# Editing a nanobody against a Dabb family protein

The starting design was a 113-residue nanobody (VHH) modelled against a Dabb family protein from Pararobbsia silviterrae, of which the sequence here may be one domain.

Target sequence: MPIRHIVLCQFRPDVPVSAQQDLIDKIEALGKIDGIRFEHFSSGRNVSEEGRSNGFESGFSMDFADAGALTAYLVHPEHQKLGAALVALLESGIDSLCVFDMDIGVHG

Starting design: DVQLVESGGGLVQPGGSLRLSCAASESIIRYYILAWYRQGPGEQRELVAVIAKNGMTNYADSVKGRFTISRDNAKNMVYLLMSNLRPEDTAVYYCNRSYYGPWGQGTQVTVSS

This is the structural model for those sequences.
């Protein structure tokens, strides 16, 4: 069951865009280290005009081949370190993080 | 909010063993990645061990082969079995749902002769 891991963030206003991007680039680089494999990494800022984003103005996503691959990423010490660094830059800590793991396998 | 309570710390001699316990609510055990962290004197908090919902584990290099994380869903407990303890393992140990906080009081482990 392939999974699209989607992360939305509310960075603090005092965090420069360059620092935000630097951290996101480091997360992308995790896909190349031993024990982590994902594909289709994307990141960007919110451009929605519907007013329904609830303050989540930045995000990234990547695709895992199955739940085991996602779990290996989540428990990896390098991911744990970057996750802590990410949360430290958010406006309200963990409350400024939204994670959605989408089953992208079979569609009806 | 979910409550995590650490216990089992103490004074132990080098080479000794100690088992830390983390009492968690039922929902924590079934649905979250759980981890042990430690903070030594004058140091930043660091990851020690992590266990996923499916039982997959990982460890910091400094404790690999000496420490074992486990969980008991029936008792709503997470454990850290520490073996072959060294003075550099002296720290306050914390159990959490990953590195996000909030942090409890922790349990002190002191390794000294």
């Amino acid at each position: 069951m392939p999974i699209r891991h989607i992360v939305l963030c509310q960075f603090r206003p005092d965090v420069p865009v360059s620092a935000q991007q630097d951290l996101i680039d480091k997360i992308e680089a995790l896909g190349k280290i031993d024990g982590i494999r994902f594909e289709h990494f994307s990141s960007g800022r919110n451009v929605s005009e519907e007013g329904r984003s609830n303050g989540f103005e930045s995000g990234f996503s990547m695709d895992f081949a199955d739940a085991g691959a996602l779990t290996a990423y989540l428990v990896h010490p390098e991911h744990q370190k970057l996750g802590a660094a990410l949360v430290a830059l958010l406006e309200s800590g963990i409350d400024s993080l939204c994670v959605f793991d989408m089953d992208i396998g079979v569609h009806g | 909010d979910v409550q995590l309570v650490e216990s089992g710390g103490g004074l132990v001699q080098p080479g000794g063993s100690l088992r830390l316990s983390c009492a968690a609510s039922e929902s924590i055990i079934r649905y979250y990645i759980l981890a042990w962290y430690r903070q030594g004197p004058g140091e930043q908090r660091e990851l020690v061990a992590v266990i996923a919902k499916n039982g997959m584990t990982n460890y910091a290099d400094s404790v690999k082969g000496r420490f074992t994380i486990s969980r008991d869903n029936a008792k709503n407990m997470v454990y850290l079995l520490m073996s072959n303890l060294r003075p550099e393992d002296t720290a306050v140990y914390y159990c959490n749902r990953s590195y996000y906080g909030p942090w409890g009081q922790g349990t002190q482990v002191t390794v000294s002769s």

Every structure here was predicted, and every verdict on binding was computed from those structures rather than measured. Numbering is sequential along each chain and follows no antibody scheme.

The nanobody sat across a mostly helical face of the target. Its I33, in CDR1, lay against target L74. In CDR2, V50, M56 and N58 gathered around target V75, with M56 extending to T71 and A72, and N58 to P77. Framework L47 covered target P77 and Q80, and both framework Y37 and CDR3's S98 hydrogen-bonded to Q80. Further along CDR3, Y99 rested on target Q80, G83, A84 and V87, while Y100 reached V87, I94 and L97.

This design was the first reference, meaning the best so far, which each step edited and was compared with.

## Step 1: Y32F+Y99F

Y32F+Y99F was predicted to be harmless, and with no gain the reference stayed. Each edit removed a tyrosine hydroxyl. Position 32 in CDR1 had no stable contact with either ring, while F99 kept the tyrosine's partners and added target H79. Neither hydroxyl seemed necessary in this setting.

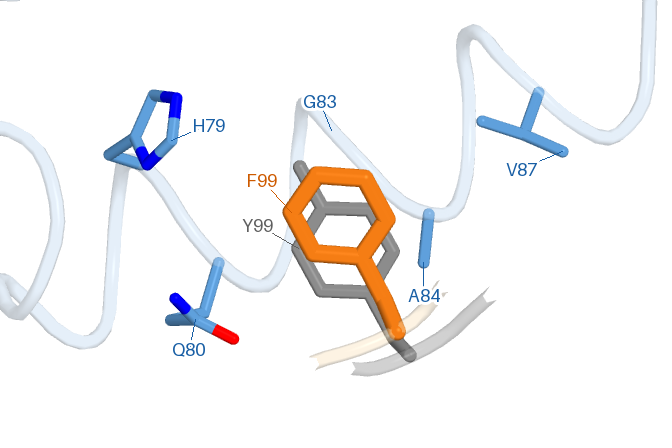
Y99F beside target H79, Q80, G83, A84 and V87, with the old side chain gray, the new one orange and the target's residues blue. Each close-up shows one of several predicted models, with close polar atoms joined by dashes; the text goes by what most predictions agree on, which may be fewer bonds.

## Step 2: Y59F+Y99F

Y59F+Y99F gave a better predicted binder and became the reference. F99 again added target H79, and its nonpolar ring plausibly suited the flat patch at G83 and A84 beside V87. Position 59 in CDR2 only grazed target P77, before and after. The contacts did not explain why this pair fared better than the previous one.

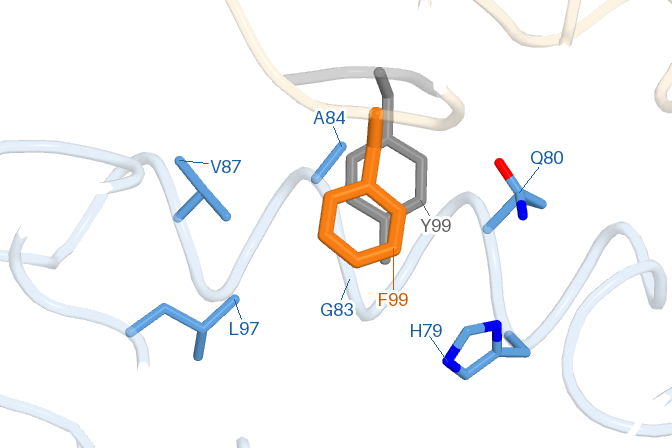
Y99F among target H79, Q80, G83, A84, V87 and L97.

## Step 3: N58Q+F59Y

N58Q+F59Y was computed to be unfavorable and was dropped. N58 had lain against target V75 and P77, whereas the longer glutamine held only V75. The restored Y59 still skimmed P77. A poorer fit at 58 was a reasonable inference, but this pair also undid an edit from step 2.

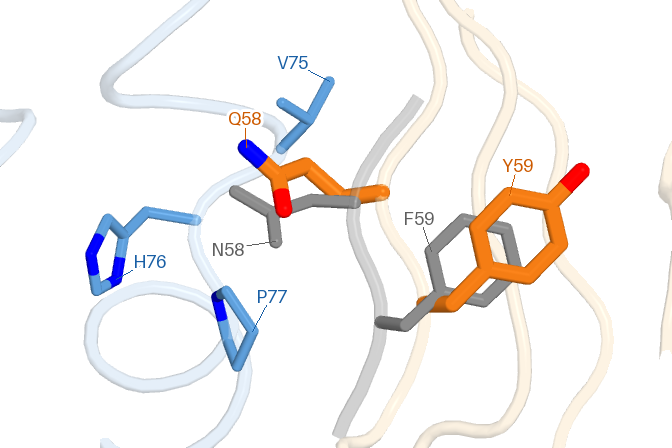
N58Q+F59Y near target V75, H76 and P77.

## Step 4: I33V+V50L

I33V+V50L was predicted to be very harmful, and no reliable complex emerged. In the reference, I33 touched target L74 and V75, and V50 also met V75. Shortening one side chain while lengthening the other may have spoiled their joint fit, even though both stayed hydrophobic. Neither was kept.

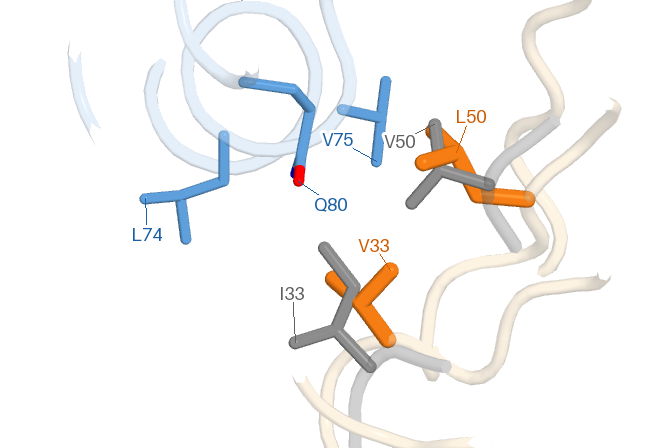
I33V+V50L with target L74, V75 and Q80.

## Step 5: F59L

F59L made a poorer predicted binder, so F59 stayed. The phenylalanine's light touch on target P77 disappeared with leucine. So marginal a contact hardly explained the result, and the aromatic ring may also have supported the nanobody's own structure beside N58.

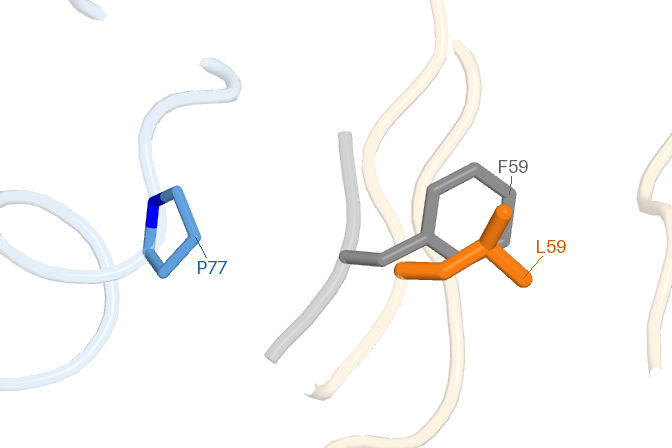
F59L next to target P77.

## Step 6: A52L

A52L was computed to be strongly unfavorable and was discarded. The small A52 in CDR2 had just brushed target T71 and V75, and with leucine the nanobody could not be placed with confidence. Its light contact probably reflected a narrow gap against the helix, with too little room for a branched side chain.

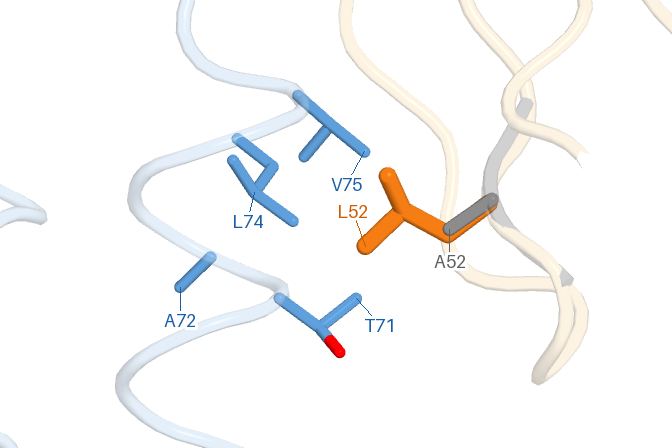
A52L laid onto the earlier design's pose, with target T71, A72, L74 and V75.

## Step 7: N58V+F99I

With N58V+F99I the design was a much poorer predicted binder, lacking any dependable docking, and the reference held. N58 had bridged target V75 and P77, and F99 had spread from H79 to V87. Isoleucine offered no flat ring for that surface, and valine removed a polar amide. Either could have been responsible.

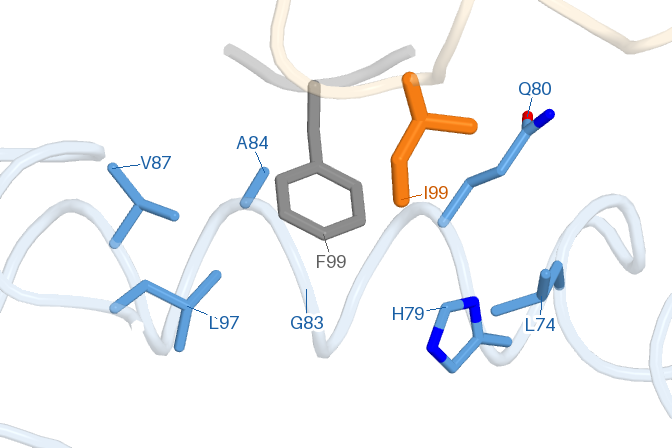
F99I with target L74, H79, Q80, G83, A84, V87 and L97.

## Step 8: V50W+Y100E

V50W+Y100E was predicted to do severe harm, leaving the binding position uncertain, and was rejected. Tryptophan brought much more bulk to where V50 met target V75. Glutamate put a charge where Y100 had rested on the hydrophobic target residues I94 and L97. Both were plausible mismatches, and the step did not separate them.

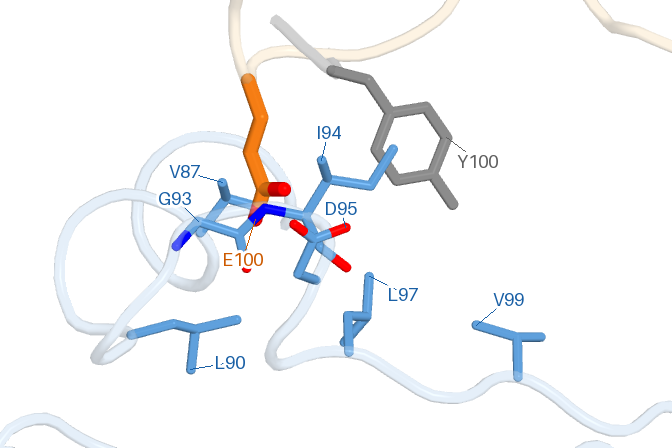
Y100E laid onto the earlier design's pose, with target V87, L90, G93, I94, D95, L97 and V99.

## Step 9: Y31F+I33L

Y31F+I33L was computed to be favorable and became the reference. Position 31 had no lasting contact in either form, and L33 kept target L74 while giving up V75. The gain in contacts came between them: the unedited Y32 now hydrogen-bonded to target T71 and leaned on L74. The pair apparently let CDR1 settle differently against the helix.

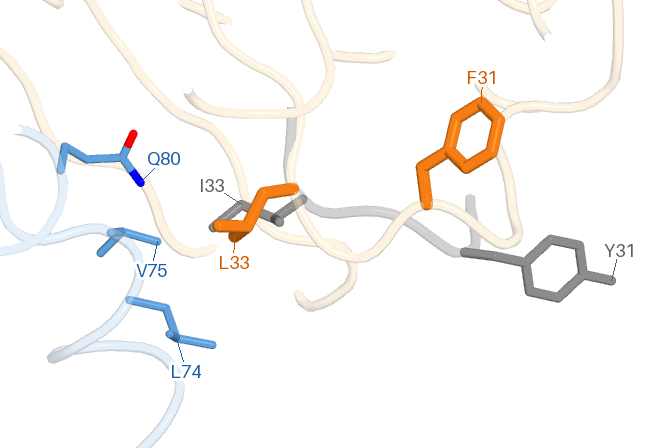
Y31F+I33L near target L74, V75 and Q80.

## Step 10: L33F+N54V

L33F+N54V produced a far poorer predicted binder with no trustworthy placement, and was set aside. L33 had sat against target L74, and N54 in CDR2 had lightly touched T71. The ring may have crowded L74, or valine may have suited the loop and the nearby threonine hydroxyl less well than asparagine.

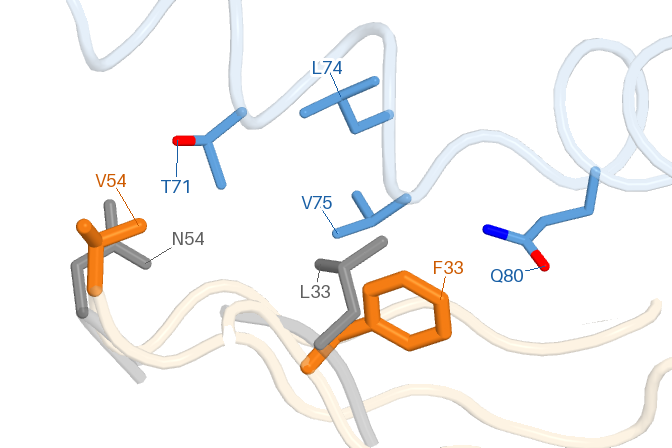
L33F+N54V laid onto the earlier design's pose, with target T71, L74, V75 and Q80.

## Step 11: Y32F

Y32F alone was predicted to be harmful, so the tyrosine remained. Removing its hydroxyl cost both the hydrogen bond to target T71 and the ring's contact with L74, suggesting that the bond held the ring in place. The same edit had been part of a harmless pair in step 1, when Y32 had no such contacts to lose.

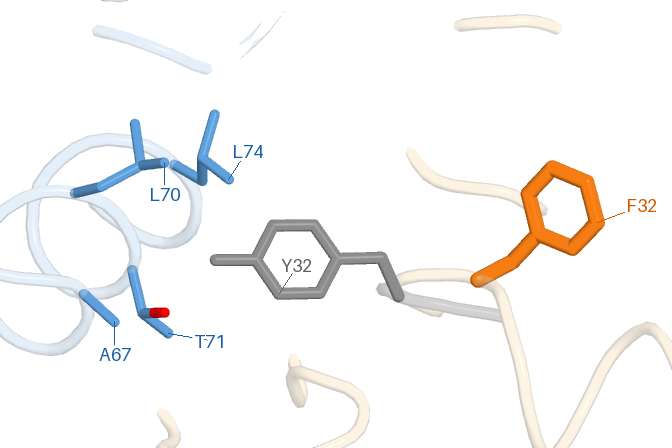
Y32F with target A67, L70, T71 and L74.

## Step 12: Y32N+M56I

Y32N+M56I was computed to be highly unfavorable and was not adopted. Asparagine, though polar, lost the bond to target T71 and only skimmed L74, probably for lack of reach. The shorter, branched I56 kept T71 but lost A72 and V75, which the flexible methionine had covered. Both edits thinned the contact with the same stretch of helix.

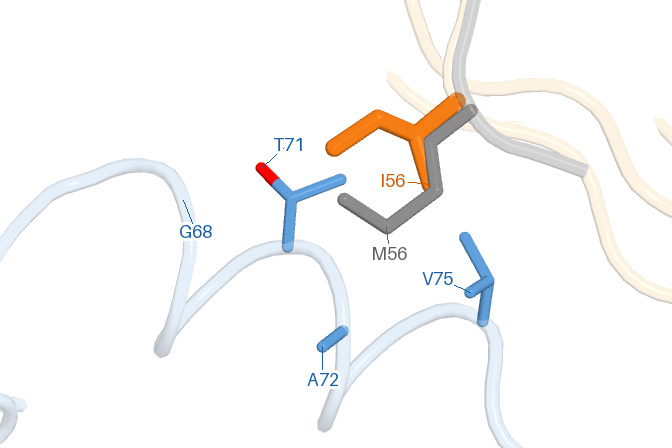
M56I beside target G68, T71, A72 and V75.

## Step 13: S98A

S98A yielded a better predicted binder and became the reference. By now S98 only grazed target Q80, as did the alanine. Elsewhere, Y32 gained close contact with target T71 and M56 reached G68, while Y37 lost its hydrogen bond to Q80 and Y100 lost V87. A small shift toward the T71 end of the site may have outweighed those losses.

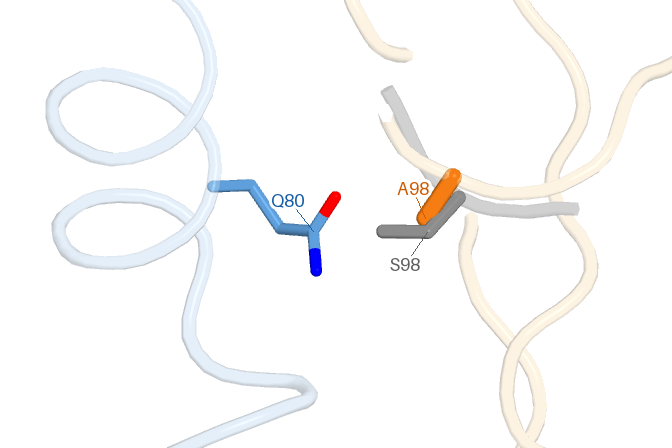
S98A next to target Q80.

## Step 14: N54E+R97G

N54E+R97G was predicted to be helpful, and both edits entered the reference. Where N54 had merely brushed target T71, the longer glutamate hydrogen-bonded to it, a natural pairing of carboxylate and hydroxyl. M56 lost target G68. The binder's position 97 in CDR3 made no stable contact either way, but glycine could have altered the loop, so the new bond could not take sole credit.

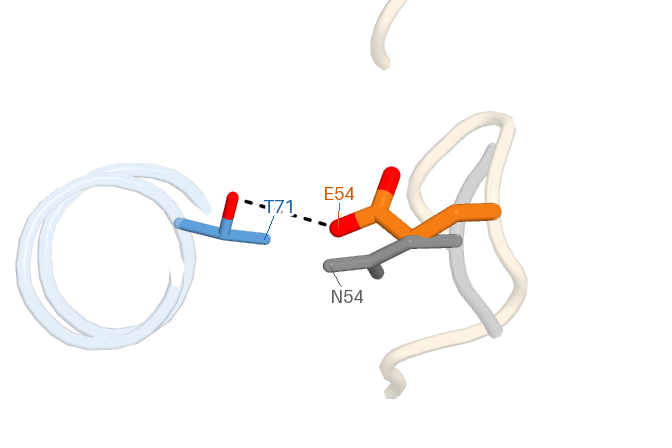
N54E beside target T71.

## Step 15: L33I+N58S

L33I+N58S was a much poorer predicted binder than the reference, which stayed. I33 still met target L74. S58 kept V75 and gained a hydrogen bond to its backbone, but lost P77, and Y32 lay less closely against T71. The new bond did not rescue a design that covered less of the surface.

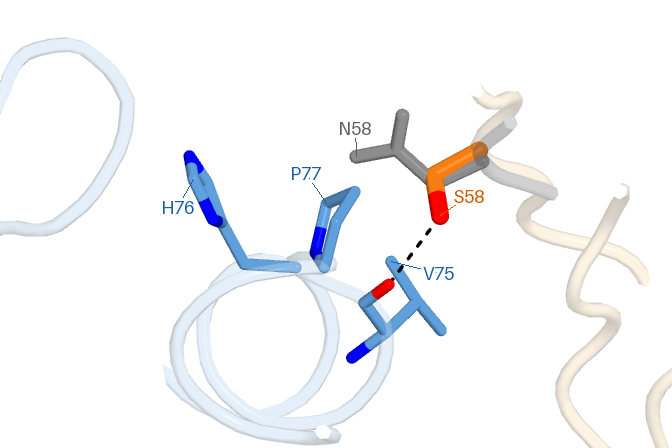
N58S with target V75, H76 and P77.

## Step 16: F31W+L33I

F31W+L33I was computed to be unfavorable and was dropped. F31 had by this point come to rest on target I94, a contact the larger tryptophan did not keep. I33 again retained L74. The lost hydrophobic contact offered one explanation, although isoleucine's different branching could also have mattered, as in step 15.

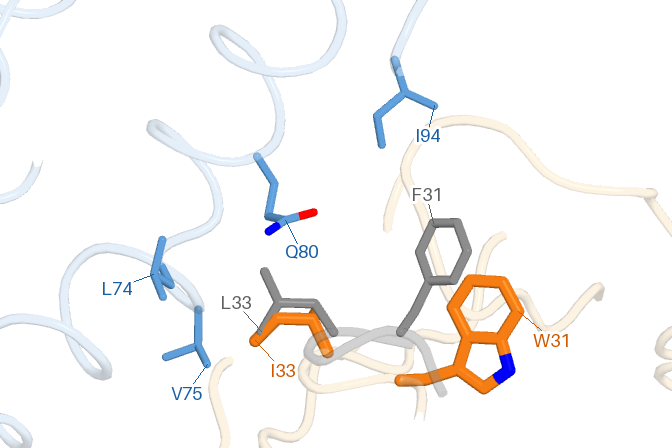
F31W+L33I with target L74, V75, Q80 and I94.

## Step 17: T57P+F99Y

T57P+F99Y was predicted to be very harmful and was not carried forward. Proline removed a faint CDR2 contact with target V75 and may have strained the backbone between M56 and N58. Y99 hydrogen-bonded to target H79 and reached I94, but left Q80 and A84, while Y32 loosened against T71. Since tyrosine at 99 had been tolerated in the starting design, proline was a plausible contributor.

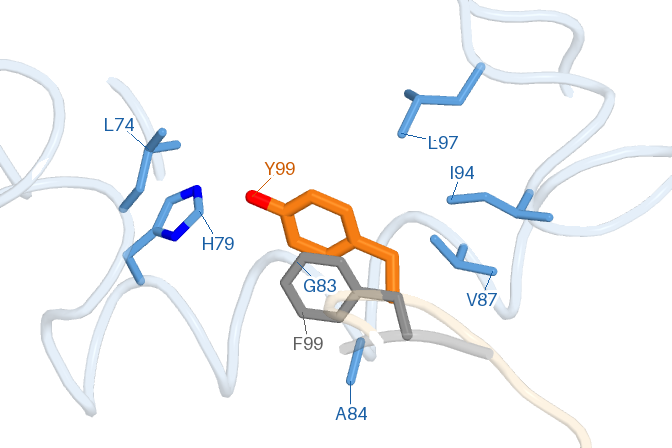
F99Y among target L74, H79, G83, A84, V87, I94 and L97.

## Step 18: Y32Q+A52I

Y32Q+A52I was computed to be strongly unfavorable, and the reference was unchanged. The nanobody docked differently, with neither new residue holding the target. Glutamine gave up Y32's bond to target T71 and its ring contacts with T71 and L74. Isoleucine added bulk where A52 had skimmed T71 and V75, and may have crowded the gap as suspected for leucine.

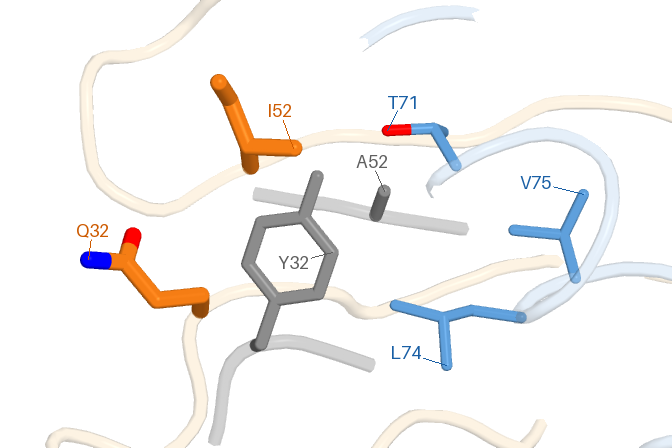
Y32Q+A52I with target T71, L74 and V75.

## The final design

The best design was the reference from step 14, carrying Y31F+I33L+N54E+Y59F+R97G+S98A+Y99F. It was a far better predicted binder than the start, and its interface was modelled with confidence.

Final design: DVQLVESGGGLVQPGGSLRLSCAASESIIRFYLLAWYRQGPGEQRELVAVIAKEGMTNFADSVKGRFTISRDNAKNMVYLLMSNLRPEDTAVYYCNGAFYGPWGQGTQVTVSS

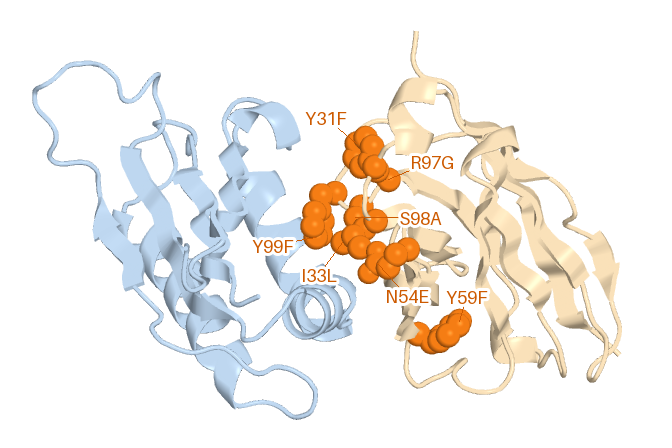
The whole final complex, with the target pale blue, the binder pale orange and the side chains that differ from the start as orange spheres.

## What this target wants

The predictions favored close, mostly hydrophobic coverage of the helical face, with hydrogen bonds to target T71 from the binder's Y32 and E54. Tyrosine at 32 was supported by a single-edit comparison, whereas E54 arrived together with G97.

Around target L74 and V75, the favored binder had medium aliphatic residues, L33 and V50, a small A52, and a flexible M56 spanning T71, A72 and V75. N58 bridged target V75 and P77, and L47 covered P77 and Q80. A flat, nonpolar F99 suited the patch from target H79 to V87, and F31 met I94. At the margins, phenylalanine was preferred to leucine at 59, and alanine to serine at 98.

The clearest things to avoid were bulk at 52 and removing the hydroxyl of an engaged Y32. Larger residues at 50, replacements for M56 or N58, proline at 57, loss of the ring at 99 and a charge at 100 also appeared in poorer predicted binders, but only in pairs. New hydrogen bonds from S58 and Y99 came with lost surface contact in designs that fared much worse, so the predictions favored adding polar contacts only where the surrounding fit was largely preserved.